# Editing a minibinder against ClpS

The target is the ATP-dependent Clp protease adapter protein ClpS from Actinomycetota.

Target sequence: MFILFSNLNSESETEVENSPVLTEEGDPTASTDEDVPWIVLVWNDPINLMSYVTHVLQKLFGYSTEKATQLMLDVHNKGRAVVSNGSKEKAELDVFRLHEYGLWATMQKDS

Starting binder sequence: DEEDEYYSEEVLDKLEKLFKEQARKNRKFYLKMLEEFLKNGGVSEETEEEYRKMREENKEEIRKRARRIIREARREKKKQ

Modelled complex:
Amino acid sequence: MFILFSNLNSESETEVENSPVLTEEGDPTASTDEDVPWIVLVWNDPINLMSYVTHVLQKLFGYSTEKATQLMLDVHNKGRAVVSNGSKEKAELDVFRLHEYGLWATMQKDS
Amino acid sequence: DEEDEYYSEEVLDKLEKLFKEQARKNRKFYLKMLEEFLKNGGVSEETEEEYRKMREENKEEIRKRARRIIREARREKKKQ
Repeated sequence: MFILFSNLNSESETEVENSPVLTEEGDPTASTDEDVPWIVLVWNDPINLMSYVTHVLQKLFGYSTEKATQLMLDVHNKGRAVVSNGSKEKAELDVFRLHEYGLWATMQKDS
Repeated sequence: DEEDEYYSEEVLDKLEKLFKEQARKNRKFYLKMLEEFLKNGGVSEETEEEYRKMREENKEEIRKRARRIIREARREKKKQ
């Protein structure tokens, strides 16, 4: 099994779109990713074709075309997107697979 | 860019072969960048510049090959 990343980089934790105080356990809706320990990010790259990125996301993660397109647009327009989450081992496998398909990807622990 | 249309499964298979070939060529560099990320919390400015330069130098060739794959598929459709 592919185990490359025991990454605890604190600079990557600046992903602050949702304040925990605003979406805490008072709301049963899981509007944050705090339920899983690791997230996988795909980063923009000047060579990757938009439709190819969409294709890879569908193939590797089973997203609908609409969702994969949304994630691809985030990569293209925002520079990165969270494309999966789960255990450390799942994230390592996902990063490895993304690299095999030519997408730059990283993983980080969700705080 | 040139990939703003839906591609057939045959086209996507050919693009996969192209980008997987490029991924194999870049694998050592991806591992270097990831090692720096894990050790230092980010990629050094020097390594990031090397990556950018290498990708820019390869961009036109890779895009040219991808455009050829797409163009040939369009030509085959008109031929029918």

All structures and binding effects described here are computed, and none has been measured.

## Trial 1: L12E+Y51F+I62F

This combination is predicted to impair binding. In the starting design, which is the first reference, binder L12 rests against target H55, binder I62 lies against target I47, and binder Y51 only grazes target D45 and W104.

The variant cannot be placed reliably on the target, so its contacts are unknown. A new charge at a nonpolar contact, a lost hydroxyl and a bulkier side chain are all possible costs, but the trial cannot separate them. The reference stays.

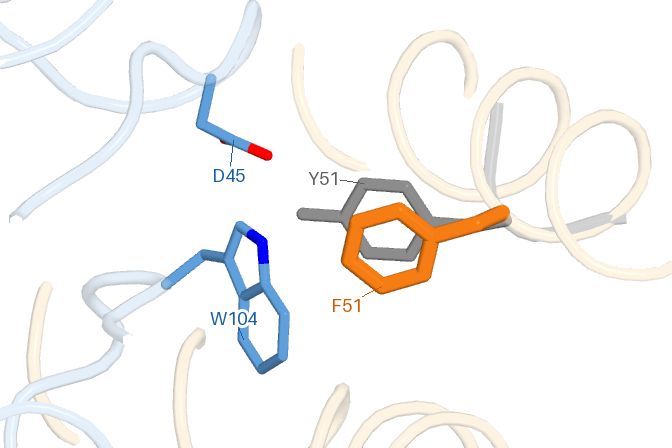
Binder Y51F near target D45 and W104, with the variant overlaid on the earlier pose, the old side chain in gray, the new one in orange and target residues in blue. The close-ups each come from a single predicted structure, whose polar contacts are dashed; a bond that most other predictions lack is treated as absent in the text.

## Trial 2: Y7F+N58Q+I62M

Predicted binding is improved, and all three edits enter the reference. Binder F7, in the loop before the first helix, sits against target S51 as the tyrosine did. In the second helix, Q58 still only brushes target I47, and M62 takes over the isoleucine's contact with that residue.

The partners are unchanged, so the contacts do not explain the gain. Flexible methionine may settle more comfortably against I47, but no edit can be credited individually.

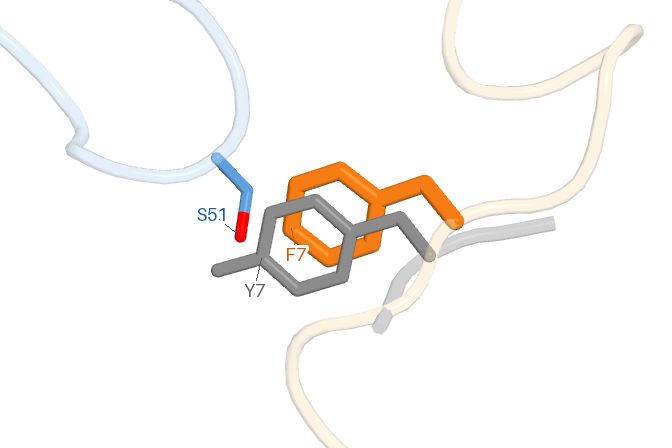
Binder Y7F beside target S51.

## Trial 3: A23S+Y30E+R63F

These edits are predicted to destabilize the complex severely, and none is kept. In the reference, binder A23 touches target E100, binder Y30 lies against target H99 and W104, and binder R63 has only marginal contact with target P46.

No dependable pose emerges for the variant. Y30E is a reasonable suspect, since it replaces a broad ring with a negative charge near two target rings, though the other edits may contribute.

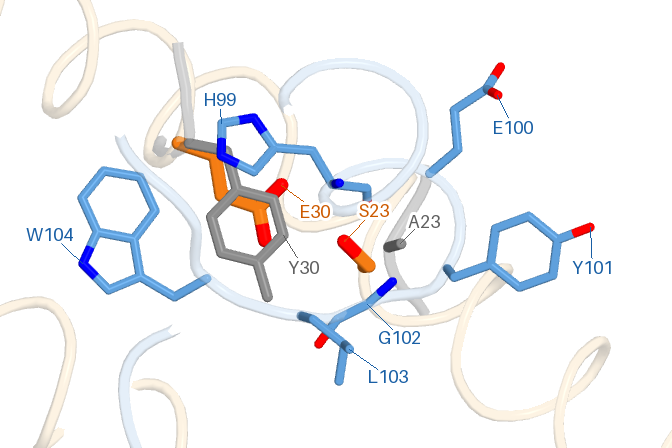
Binder Y30E and A23S, overlaid on the earlier pose, near the target stretch from H99 to W104.

## Trial 4: R55E

On its own, R55E is predicted to be deleterious. Binder R55, in the second helix, forms a salt bridge with target D45 and leans on target I47.

Glutamate would put a negative charge opposite the aspartate, turning attraction into repulsion. That is a likely explanation, although the variant's position is too uncertain to confirm it. Arginine stays.

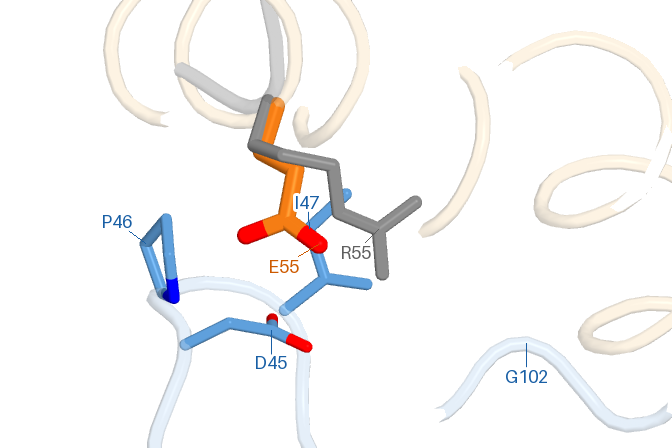
Binder R55E, overlaid on the earlier pose, with target D45, P46, I47 and G102.

## Trial 5: F19Y

F19Y is predicted to be advantageous and is carried forward. In the first helix, binder F19 contacts target I47 and Y52. The tyrosine keeps the Y52 contact, lies against target N48, and hydrogen-bonds to the backbone of target I47 and L49.

The edit adds only a hydroxyl, so those bonds are the probable source of the gain. Loops often leave backbone groups available for bonding, and tyrosine can reach them without giving up an aromatic ring.

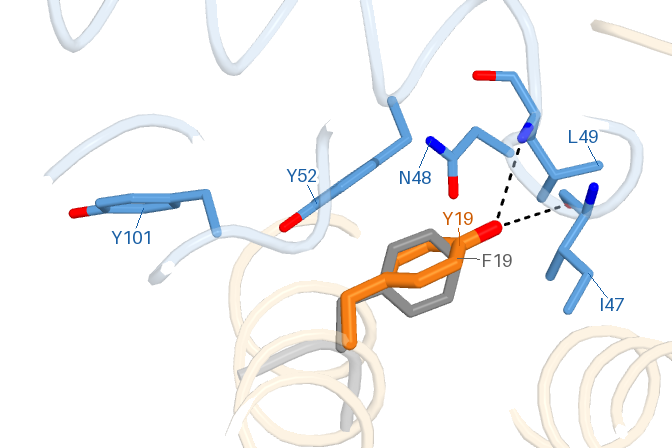
Binder F19Y among target I47, N48, L49, Y52 and Y101.

## Trial 6: E16N+R55Y+Q58Y

Predicted binding is sharply reduced, leaving the reference as it is. Binder E16 normally forms a salt bridge with target K59, hydrogen-bonds to target H55, and touches target Y52 and Y101. Binder R55 pairs with target D45, while binder Q58 sits at the fringe of target I47.

The model finds no convincing arrangement for the variant. Asparagine and tyrosine are uncharged, so salt bridges are given up on both binder helices. That could account for the size of the loss, though the share of each edit is unknown.

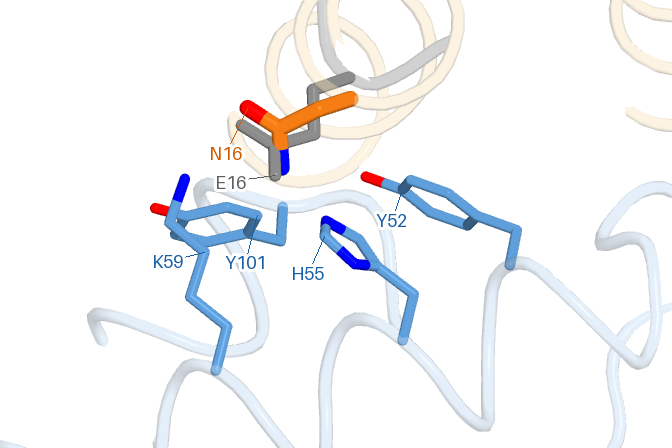
Binder E16N, overlaid on the earlier pose, facing target Y52, H55, K59 and Y101.

## Trial 7: F7L+Y19L

The pair is predicted to be highly damaging and is discarded. Binder L7 retains the phenylalanine's contact with target S51 but not with target L49. Binder L19 still reaches target Y52, but loses the N48 contact and the hydrogen bonds to the target backbone.

Elsewhere, binder E16 no longer rests on target H55, and binder Y51 loses a hydrogen bond to target D45. Given trial 5, the missing hydroxyl at position 19 probably matters, but F7L cannot be excluded.

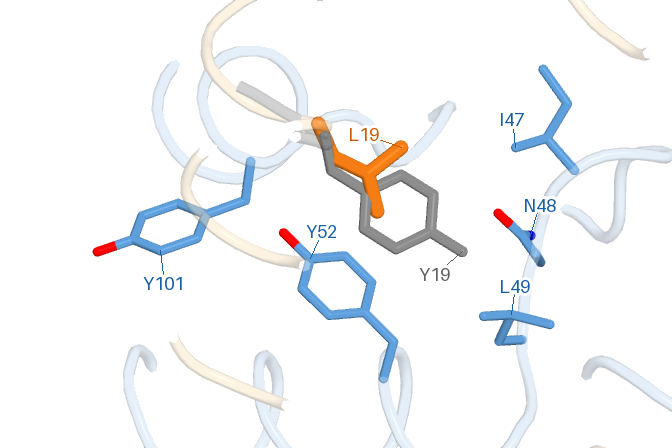
Binder Y19L with target I47, N48, L49, Y52 and Y101.

## Trial 8: R55I

This edit is predicted to destabilize the complex, so R55 is retained. Binder I55 touches target P46 and I47 just as the arginine does, but it cannot form the salt bridge with target D45. Binder Y19 gains contact with I47, while binder K59 loses it and the bond from binder Y51 to D45 disappears.

Together with R55E, this suggests that the site needs a positive charge and that nonpolar contact alone is not enough.

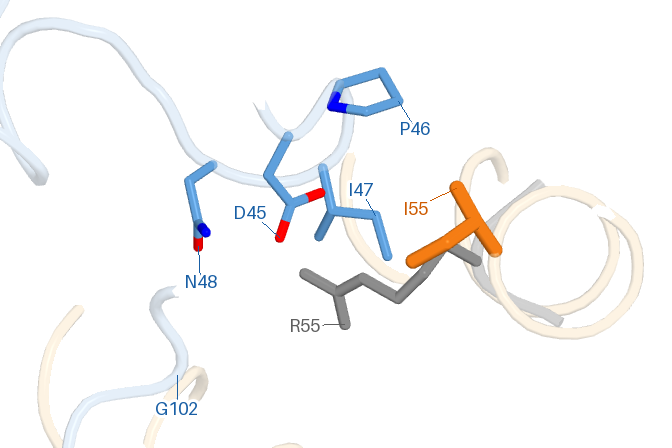
Binder R55I beside target D45, P46, I47, N48 and G102.

## Trial 9: L34N

L34N is predicted to stabilize the complex and joins the reference. Binder L34, in the first helix, lies against V95 and H99 on a target helix. Asparagine instead meets a target strand, touching T106 and hydrogen-bonding to the backbone of M107.

Binder Y30 also picks up target L103, and binder L38 reaches target W38, although binder R63 loses a bond to the backbone of target P46. An amide is well suited to pairing with a strand's backbone, and here that bond and the added packing appear to outweigh what is lost.

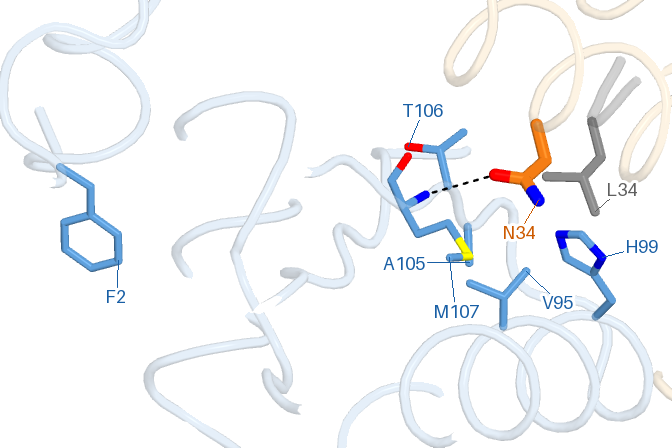
Binder L34N with target V95, H99, A105, T106 and M107.

## Trial 10: Y30L

Y30L is predicted to impair binding and is not adopted. Binder Y30 fits against target H99, G102, L103 and W104, with a hydrogen bond to the G102 backbone. Leucine holds only H99 and W104. Contacts from binder E16 to target K59 and from binder A23 to target E100 also slip.

Leucine is shorter and has no hydroxyl, which probably leaves it unable to engage this loop fully.

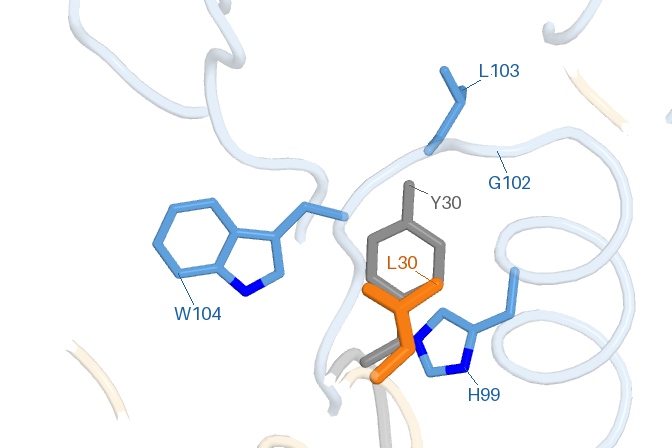
Binder Y30L against target H99, G102, L103 and W104.

## Trial 11: E16W+E48L

A large loss of binding is predicted for this pair, and the reference is unchanged. Binder E16 supplies the hydrogen bond to target H55 and the salt bridge to target K59, whereas binder E48 merely skims target W104.

The variant has no trustworthy docked structure. Tryptophan removes the charge and adds considerable bulk, making E16W the likelier cause. This agrees with trial 6, although neither trial changes E16 alone.

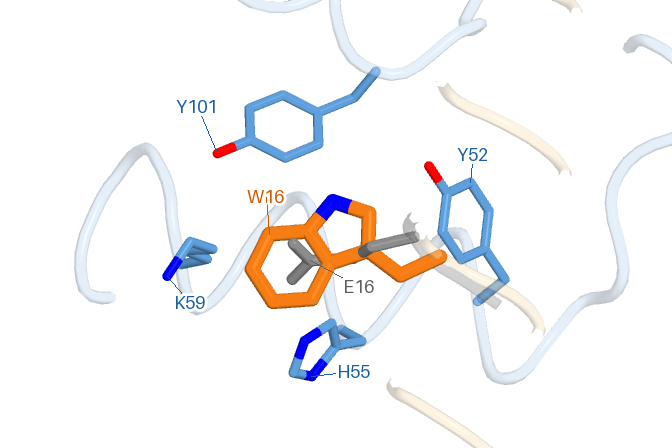
Binder E16W, overlaid on the earlier pose, near target Y52, H55, K59 and Y101.

## Trial 12: E3N+F37V

Together these edits are predicted to be beneficial, and both are carried forward. Binder position 3, in the opening loop, has no consistent target contact before or after. Binder F37 spreads across target L41, W43, T106 and Q108, while the smaller valine touches only T106.

The contacts offer no clear reason for the gain. The ring may have been an awkward fit, or removing a negative charge may help against an acidic target, but neither idea is tested separately.

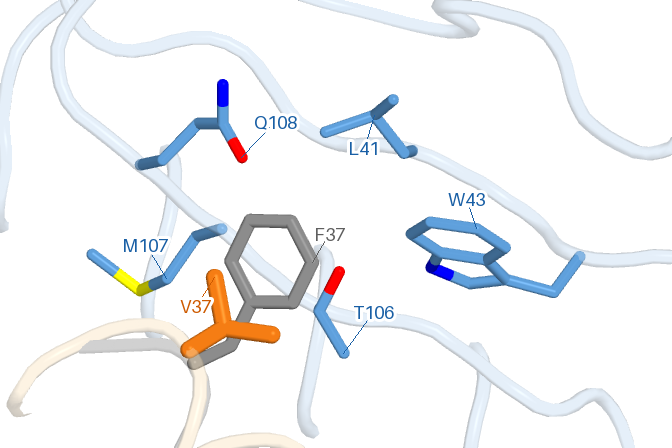
Binder F37V with target L41, W43, T106, M107 and Q108.

## Trial 13: Y6I

Predicted binding is essentially unchanged. Binder Y6 has no lasting contact with the target, and isoleucine makes only a glancing one with target S51. Binder N3 also comes to rest on target M50.

This loop position seems to contribute little with either side chain, and the reference keeps its tyrosine.

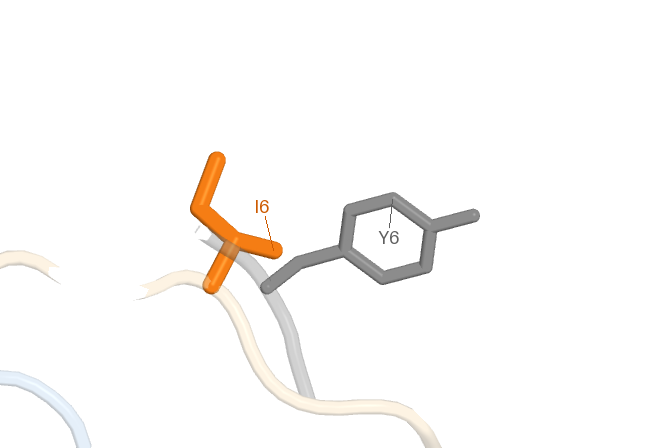
Binder Y6I, with the old binder overlaid on the new pose and no target residue close enough to draw.

## Trial 14: D4G+Y30L

The two edits are predicted to be strongly deleterious and are dropped. Binder D4 has no regular partner on the target, and glycine scarcely reaches target S51. Binder L30 again keeps target H99 and W104 but loses G102, L103 and the backbone hydrogen bond.

The penalty exceeds that of trial 10. Glycine might loosen the binder's opening loop, but the contacts do not show why the loss is greater.

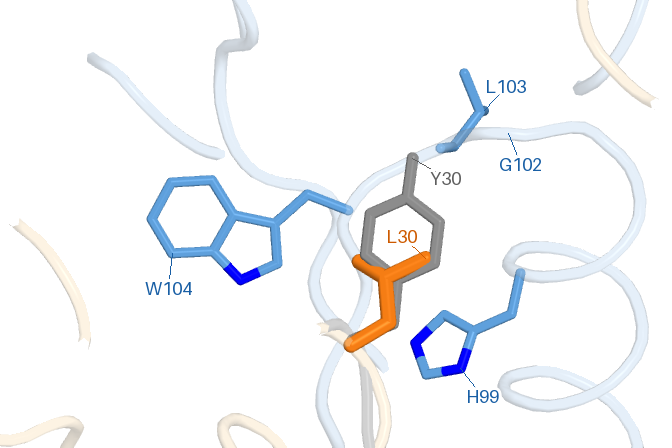
Binder Y30L beside target H99, G102, L103 and W104.

## Trial 15: L38V+A66M

This pair is predicted to weaken binding, so neither edit is kept. Binder L38 reaches target W38 and M107, whereas the shorter valine has no stable contact. In the second helix, binder A66 is only just in touch with target L49, and methionine extends onto both I47 and L49.

Binder R27 gains contact with target F96, but binder N34 loses its packing against target T106. The losses along the target strands may outweigh these additions, though the two edits remain confounded.

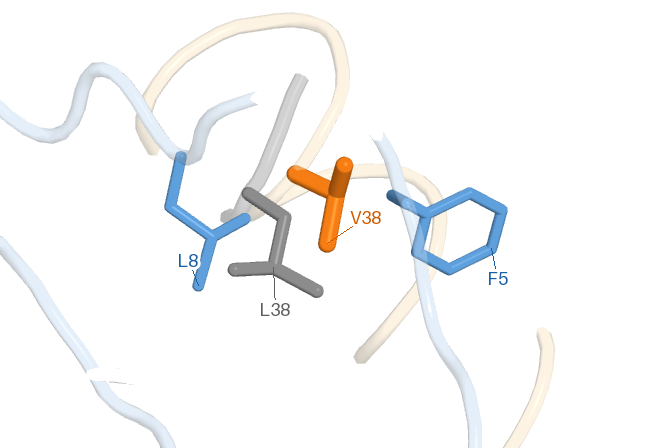
Binder L38V near target F5 and L8, with the old binder overlaid on the new pose.

## Trial 16: Y30L

Applied alone to the current reference, Y30L is predicted to be damaging, and tyrosine stays. As before, binder L30 touches target H99 and W104 without reaching L103 or bonding to the G102 backbone.

Repeating the result of trial 10 strengthens the case for tyrosine. The loss is also smaller than in trial 14, which uses the same reference, suggesting that D4G adds a cost of its own there.

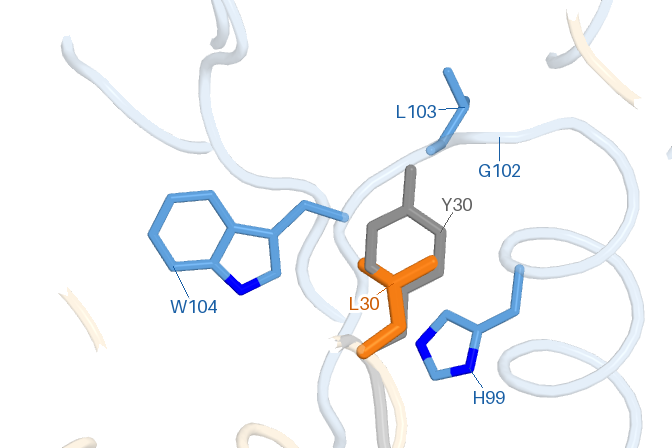
Binder Y30L with target H99, G102, L103 and W104.

## Trial 17: Y30N

With Y30N, predicted binding is reduced, and the reference stands. Of the tyrosine's partners, binder N30 keeps only target H99. Binder N34 and V37 both leave target T106, and N34 loses its bond to the M107 backbone.

New contacts appear from binder Y19 to target I47 and from binder K59 to target P46, and binder R55 bonds to the target G102 backbone, but they evidently do not compensate. Since both leucine and asparagine fall short, position 30 seems to need tyrosine's combination of ring, reach and hydroxyl.

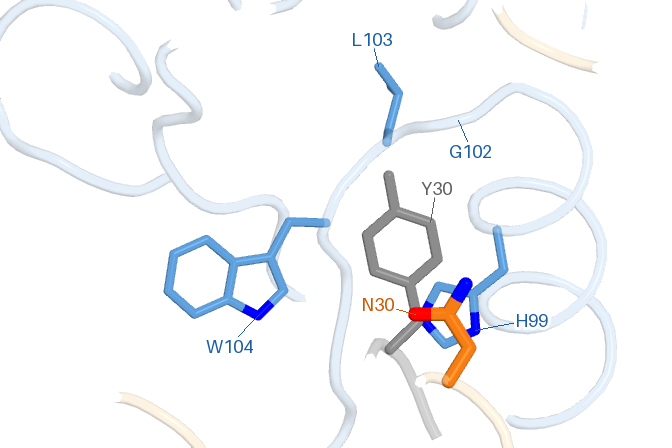
Binder Y30N near target H99, G102, L103 and W104.

## The resulting design

The best design is the one from trial 12, carrying E3N+Y7F+F19Y+L34N+F37V+N58Q+I62M. It is predicted to bind much better than the starting design, and its interface is modelled with confidence.

Final sequence: DENDEYFSEEVLDKLEKLYKEQARKNRKFYLKMNEEVLKNGGVSEETEEEYRKMREEQKEEMRKRARRIIREARREKKKQ

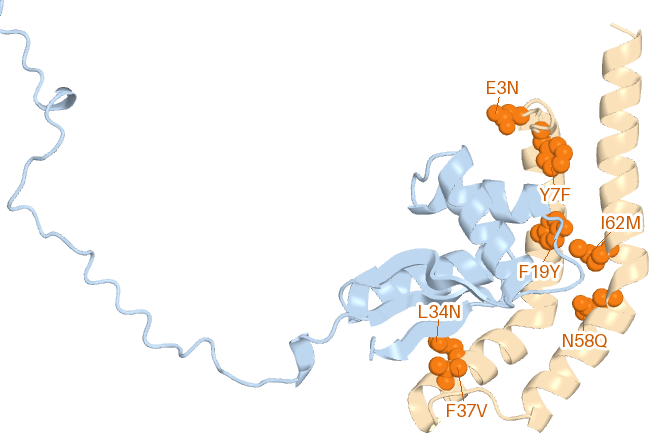
The whole final complex, with the target in pale blue, the binder in pale orange and the side chains that differ from the start as orange spheres.

## What this target wants from a binder

The predictions favor side chains that combine close packing with a hydrogen bond to the target backbone. Binder Y19 does this at target N48, L49 and Y52, binder Y30 at target H99 and G102 to W104, and binder N34 at target T106 and M107. Single edits support each choice.

They also favor complementary charges: arginine at binder position 55 opposite target D45 and, on less direct evidence, glutamate at position 16 opposite target H55 and K59.

Supporting contacts are largely nonpolar. Binder F7 meets target S51, L12 meets H55, M33 meets W104, V37 meets T106, L38 meets W38 and M107, and M62 meets I47. Binder Y51 adds a hydrogen bond to target D45. None of these positions is tested alone.

The predictions argue against removing or reversing the charges in the salt bridges, replacing either backbone-binding tyrosine with a smaller residue, and probably placing glycine at binder position 4. Extra hydrophobic bulk is no guarantee of better predicted binding, since the favored design has a polar residue at position 34 and a small one at position 37.